A minibinder against an iguanian cystatin domain

The binder covered a patch of strands and loops on a cystatin domain-containing protein from Iguania, where exposed hydrophobic side chains lay alongside a pair of arginines. All structures and binding outcomes here were computed, not measured.

Target sequence: MALFRQQSFLFLSWALLVLAAAEEVSQPGFVGGWRDRSVSDPEVMKAAAFAVQAYNEASNSRMYFKGQRILEAKSQVVAGIKYSLTVEMVSTMCEKKGGSGLEKVDLDHCKMPPEGEQKKQVCNFQVWSRPWLQDTQLLHMSCSEMTS

Starting binder, 78 residues: SSEENEKALDRLVELLEEYEETGEVSDEIMDELADGLERMARIITNLPPKEEERRKRMKKKMTKAFDIYDLILARFQQ

This is the structural model for those sequences.
Amino acid sequence: MALFRQQSFLFLSWALLVLAAAEEVSQPGFVGGWRDRSVSDPEVMKAAAFAVQAYNEASNSRMYFKGQRILEAKSQVVAGIKYSLTVEMVSTMCEKKGGSGLEKVDLDHCKMPPEGEQKKQVCNFQVWSRPWLQDTQLLHMSCSEMTS
Amino acid sequence: SSEENEKALDRLVELLEEYEETGEVSDEIMDELADGLERMARIITNLPPKEEERRKRMKKKMTKAFDIYDLILARFQQ
């Protein structure tokens, strides 16, 4: 007699129990390998902060930009977790000392200029992360100015 | 507990190995596997510093788990 194990049933039962115990976890949505993510998910916010730092390091602006809000977040499991992030960026009044943007600055405490003087961009980032290996990389960055 | 989290990771690896061998997956199964991997990645990242040996073991298991998932996904999307 062949022993049959219905791993799908066991996995689904286990997954339901785990989901019930961790109710604060975002509900996943699977579309072609990409899953919609809550923009308030702590791991999404960490990936966005990494991308914003990379933006400032690459930017020729004299002023730091900060991520004003995350407009959209998705993730995909690819030998790690790849994030696709759409972030609204806004200029701040914090200057880059030495011109490089390599400083660790608390961007949340950087004041924005008056509304008519703000420079805004929408950036699409791809961030690939294996946090258990402390390995995070910016794979892609594409920014467009916001027109009024 | 940290011990229970490692047992859950062992179980997830076993399930991934079984699905990779059988190829009997669906959109729902792939979604649940991805969710489990992402949740486990968060757990490992948040392990206390005192759990260094457990973290080392779980790091290796996580790398294996993600590699198996990629194989399953590549075949599923053909």

The starting design used mainly its second and third helices. Helix 2 presented acidic side chains to target R35 and R37, helix 3 lay across target V77 to I81, and both met target W132. Each mutation was made in the current lead, initially this design.

Trial 1. With I72V in place, the binder was predicted to match the starting design. Neither side chain at this helix 3 position made steady contact with the target, and although the pose shifted, the lost methyl group seemed to matter little. I72 stayed.

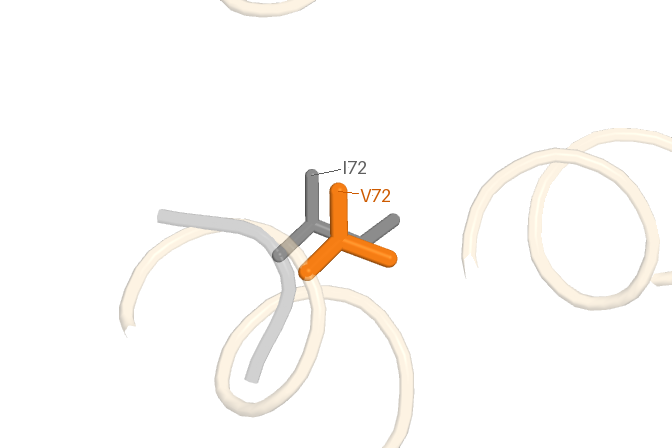
Binder mutation I72V, with no target residue close enough to draw; close-ups show the old side chain in gray, the new in orange and target residues in blue. Throughout, dashed lines are the polar contacts of just the one model drawn; the text follows the consensus of the predictions, so the two can differ.

Trial 2. Upon Q77N, the complex was predicted to form about as readily as before. Near the end of helix 3, the glutamine had only grazed target G32 and G33, and the shorter asparagine found no steady partner in a shifted pose. Little was lost or gained, and the mutation was not kept.

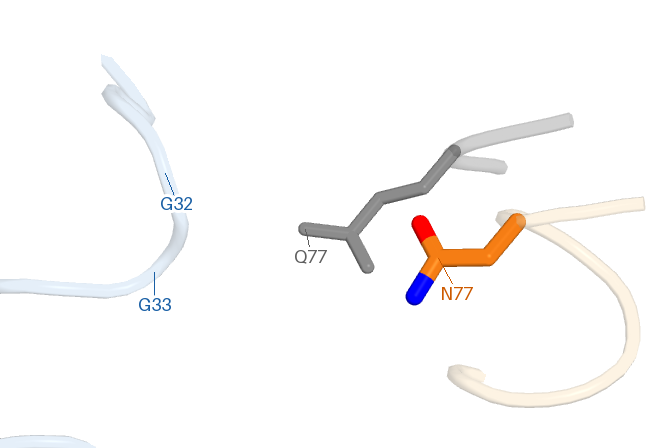
Q77N beside target G32 and G33.

Trial 3. The Y69E binder was a weaker predicted hit than the current lead. The tyrosine on helix 3 had rested against target V77, whereas the variant could not be placed with confidence. A carboxylate is probably a poor substitute for an aromatic ring over a hydrophobic strand residue. Y69 stayed.

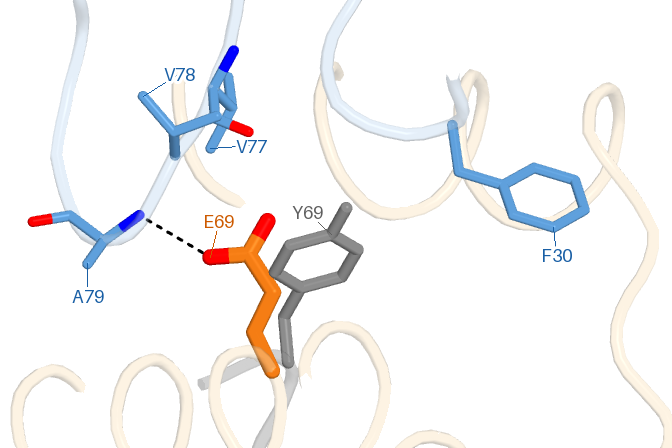
Y69E with target F30, V77, V78 and A79.

Trial 4. Once E38T was made, the binder was expected to grip more loosely than the current lead. From helix 2, the glutamate had formed salt bridges with target R35 and R37, hydrogen-bonded to S75 and packed against V77 and I81. The variant had no reliable pose, presumably because threonine has neither the charge nor the reach for that network. E38 was retained.

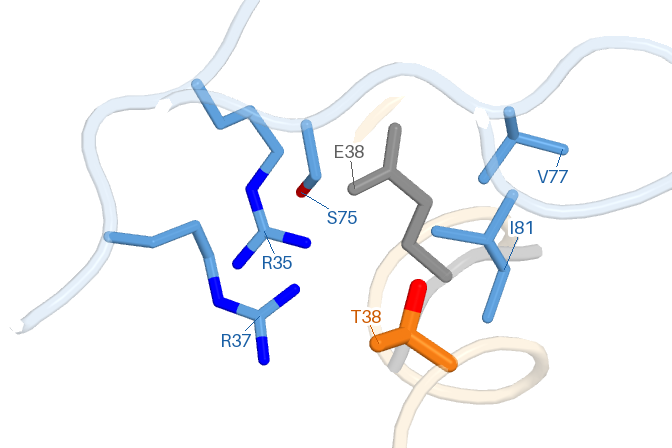
E38T with target R35, R37, S75, V77 and I81.

Trial 5. With A41W, the binder underperformed the current lead in the prediction. This helix 2 alanine sat against target W132, and with tryptophan no dependable complex emerged. There was probably no room for a second indole there, and the mutation was dropped.

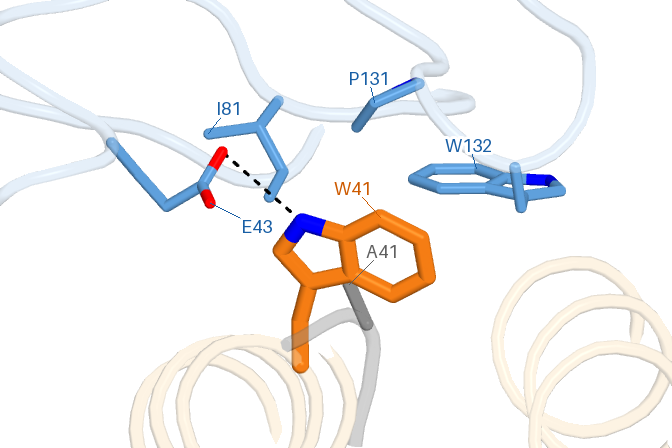
A41W with target E43, I81, P131 and W132.

Trial 6. Upon A41E, the modelled complex formed less readily, again without a trustworthy pose. Glutamate would bring both extra length and a charge to the spot where a methyl group had met target W132, and either could have interfered. Alanine remained.

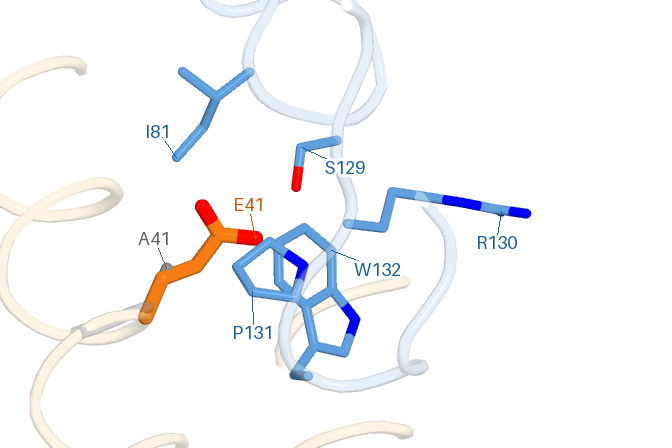
A41E, laid onto the earlier pose, with target I81, P131 and W132.

Trial 7. The binder carrying L73I was a stronger predicted hit and became the current lead. The leucine on helix 3 had brushed target F30 and V77, while the isoleucine made no steady contact, so direct contacts did not explain the gain. The pose moved, and branching closer to the backbone may have changed how the helix settled.

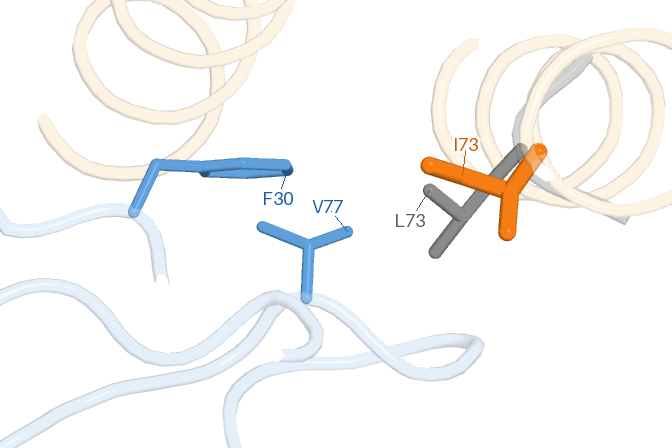
L73I near target F30 and V77.

Trial 8. Once R39L was introduced, the predicted grip was looser than the current lead's. Neither residue at this helix 2 position held the target steadily, but the pose shifted and binder D31 lost its salt bridge to target R35. Any effect was probably indirect, and R39 stayed.

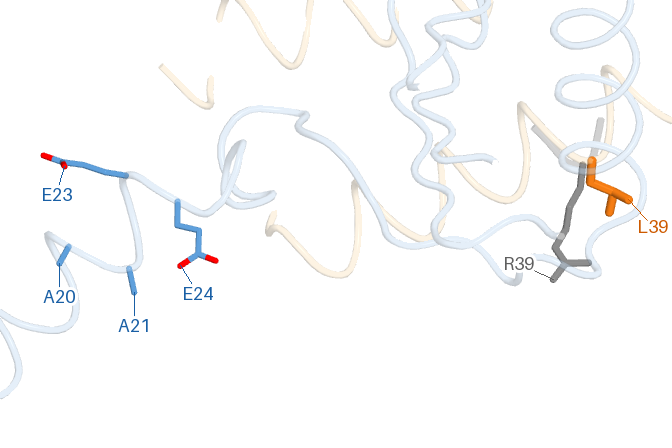
R39L with target A20, A21, E23 and E24.

Trial 9. With A41Q in place, the binder was predicted to fall far below the current lead. The alanine's contact with target W132 gave way to no credible pose. Since neutral glutamine fared poorly along with glutamate and tryptophan, size was the likeliest common cause. A41 was kept.

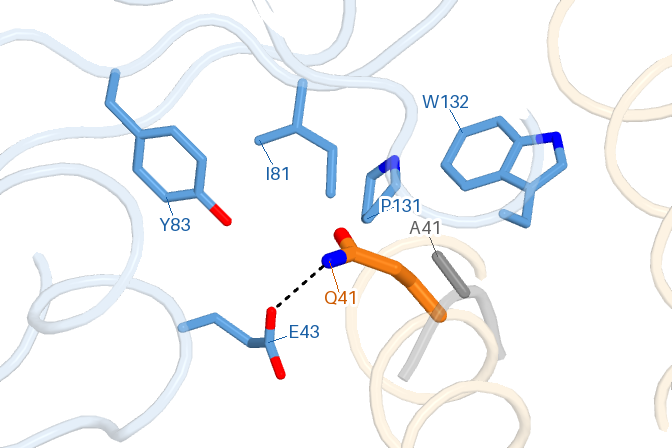
A41Q with target E43, I81, Y83, P131 and W132.

Trial 10. Upon Q77N, now alongside I73, the complex was predicted to form more readily. The glutamine had just reached target F30; in a shifted pose, the asparagine packed against it and hydrogen-bonded to the backbone of F30 and V31. The binder's D31 salt bridge to target R35 was lost, so it was apparently dispensable. The same mutation had been neutral with L73, suggesting that position 73 influenced whether the short amide could meet this loop. Q77N was carried forward.

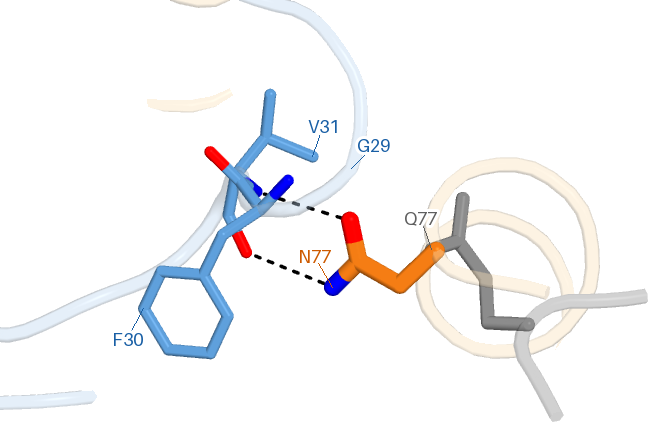
Q77N with target G29, F30 and V31.

Trial 11. The I44V binder was a far stronger predicted hit than the current lead, and replaced it. Both side chains on helix 2 packed against target W132, but with valine the pose shifted, binder T45 gained a hydrogen bond to the W132 backbone, and binder K59 gained a backbone hydrogen bond with the same residue. Removing a methyl group plausibly let the tryptophan loop seat more closely.

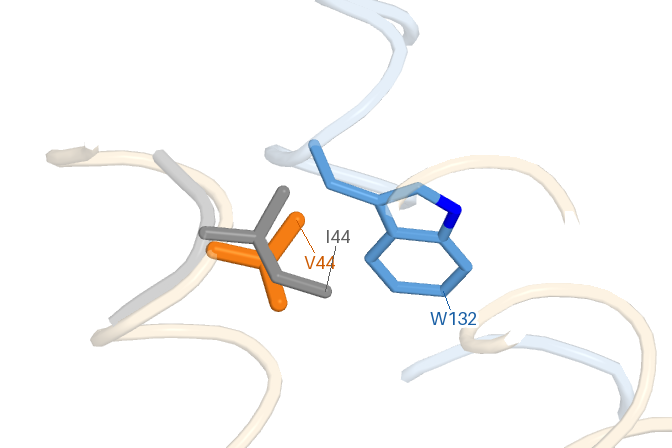
I44V against target W132, with the old binder laid onto the new pose.

Trial 12. Once T45Y was made, the binder was expected to hold far more loosely than the current lead. Tyrosine still touched target P131 and reached Q134, but gave up the threonine's hydrogen bond to the W132 backbone. As the pose moved, binder E38 lost its bond to target S75, and binder K59 its bond to target W132. The ring probably displaced helix 2, and new packing by binder A41 and I73 did not compensate. T45 stayed.

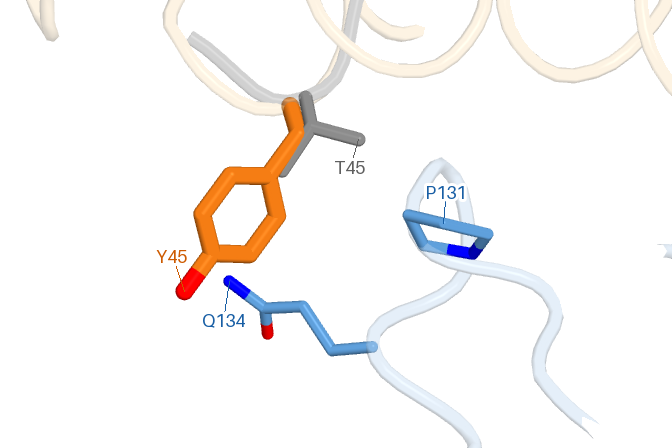
T45Y with target P131 and Q134, the old binder laid onto the new pose.

Trial 13. With I73L, a return to the original residue, the binder underperformed the current lead in the prediction. Isoleucine had by now come to rest on target V31, whereas leucine only skimmed V77. Binder N77 lost its packing on target F30, consistent with positions 73 and 77 being coupled. Binder D31 regained its salt bridge to target R35, to no net benefit, and I73 was retained.

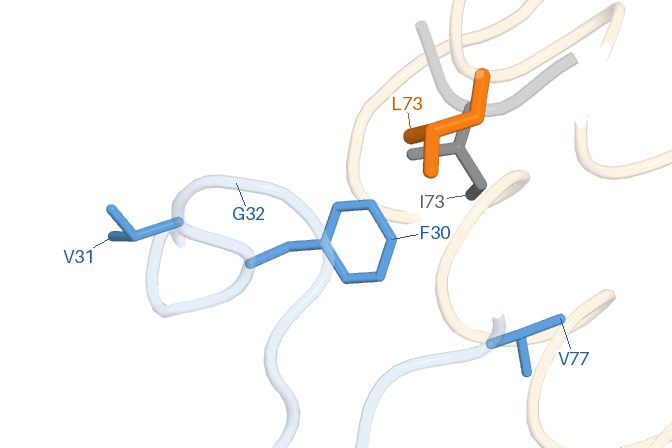
I73L with target F30, V31, G32 and V77.

Trial 14. Upon D27A, the modelled complex formed about as readily as the current lead's. The aspartate, early in helix 2, had lain against target V31; alanine scarcely reached it, and binder Y19 picked up a contact with target V18. The carboxylate seemed to contribute little, and the mutation was not adopted.

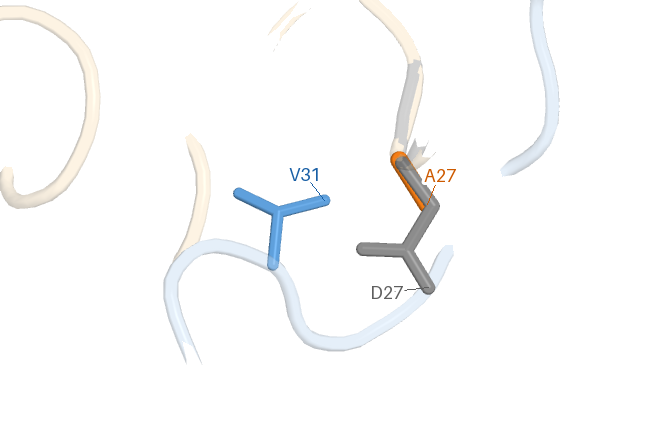
D27A beside target V31, with the old binder laid onto the new pose.

Trial 15. The binder with I73V was a stronger predicted hit and took over as the current lead. Isoleucine's packing on target V31 thinned to glancing contacts with V31 and G32, and the shifted pose lacked binder K59's hydrogen bond to target W132. Contacts therefore did not account for the gain. The order of valine over isoleucine over leucine suggested that a compact, beta-branched residue suited the helix's approach to this loop.

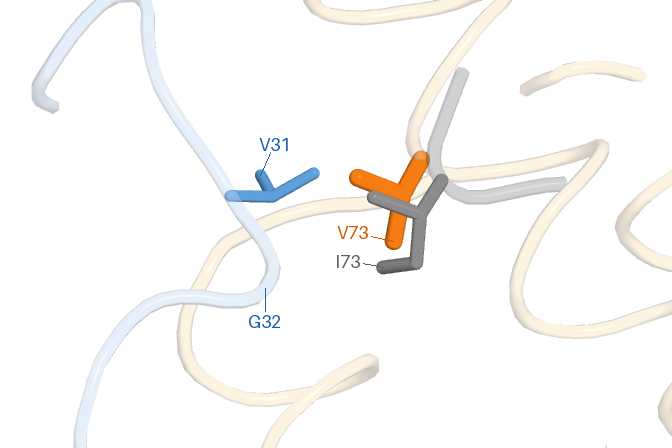
I73V beside target V31 and G32.

Trial 16. Once R42W was in place, the predicted grip was about as tight as the current lead's. On helix 2, the arginine had formed a salt bridge with target E43; tryptophan instead packed against E43 and K46, while binder F76 lost contact with target G29. Packing may have offset the lost charge pair. R42 stayed.

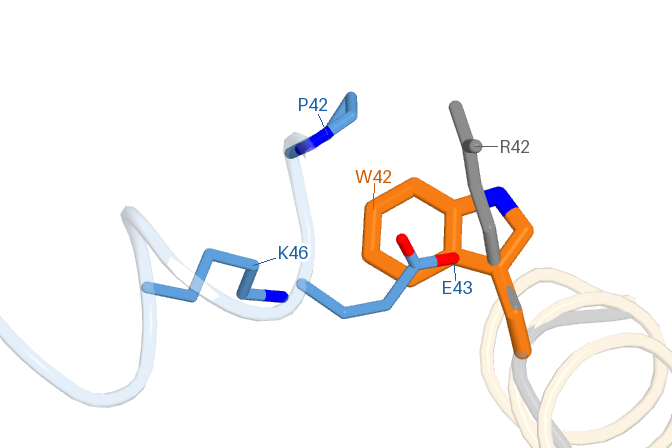
R42W with target P42, E43 and K46, the old binder laid onto the new pose.

Trial 17. With N77D, the binder was predicted to underperform the current lead. Asparagine had packed on target F30 and hydrogen-bonded to the V31 backbone, but aspartate made only fleeting contact with V31. Binder F76 also came away from target G29 and V31, despite gains elsewhere. Aspartate has asparagine's size without its donor group, which suggested that the loop needed a hydrogen-bond donor. N77 was kept.

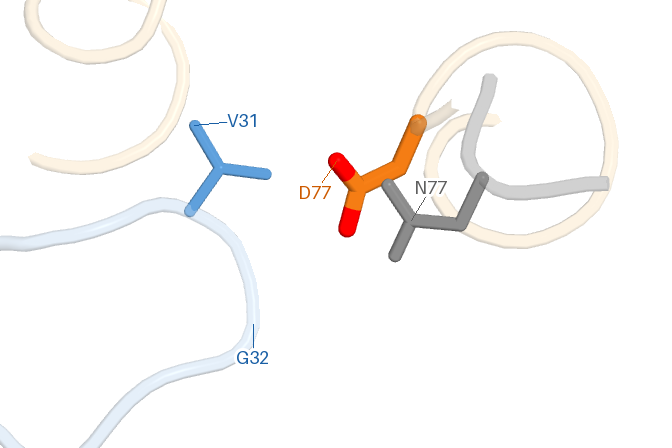
N77D with target V31 and G32, the old binder laid onto the new pose.

Trial 18. Upon T63R, the complex was predicted to form about as readily as before. The helix 3 threonine had hydrogen-bonded to target W132, and arginine found no steady partner. In the shifted pose, binder F66 and D70 lost some packing while binder A34 and K59 gained some. The hydrogen bond appeared expendable, but with no advantage the mutation was left out.

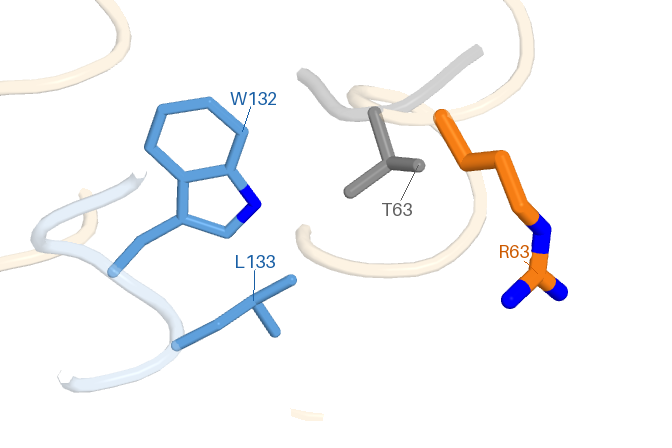
T63R with target W132 and L133.

The best design overall was that of trial 15, carrying I44V/L73V/Q77N relative to the start. It was predicted to bind far better than the starting design, with a confidently modelled interface.

Final binder: SSEENEKALDRLVELLEEYEETGEVSDEIMDELADGLERMARIVTNLPPKEEERRKRMKKKMTKAFDIYDLIVARFNQ

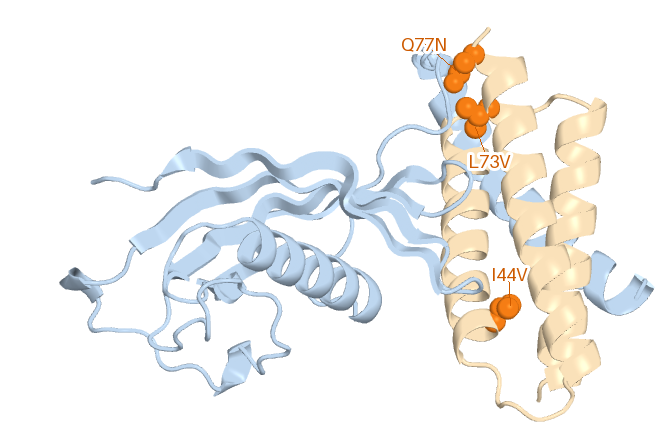
The final complex, with the target in pale blue, the binder in pale orange and side chains that differ from the start as orange spheres.

The predictions favored a binder that enclosed target W132 without crowding it: alanine at 41, valine at 44, and threonine at 45 bonding to the loop backbone, with K59 and M62 packing from helix 3. Over target V77 to I81 they favored aromatic cover from Y69, alongside the untested F66, while D70, also untested, bonded to the target A79 backbone. Target R35 and R37 called for a long acidic side chain at binder 38, with binder D35 nearby. At the target's G29 to V31 loop, where binder F76 packed, the preference was for asparagine at 77 and a compact, beta-branched residue at 73.

Binder positions 27, 42, 63 and 72 tolerated the substitutions tried. The changes to avoid, on these predictions, were anything larger at 41, a bulky ring at 45, a short neutral residue at 38, a carboxylate at 69 or 77, and leucine at 39 or 73.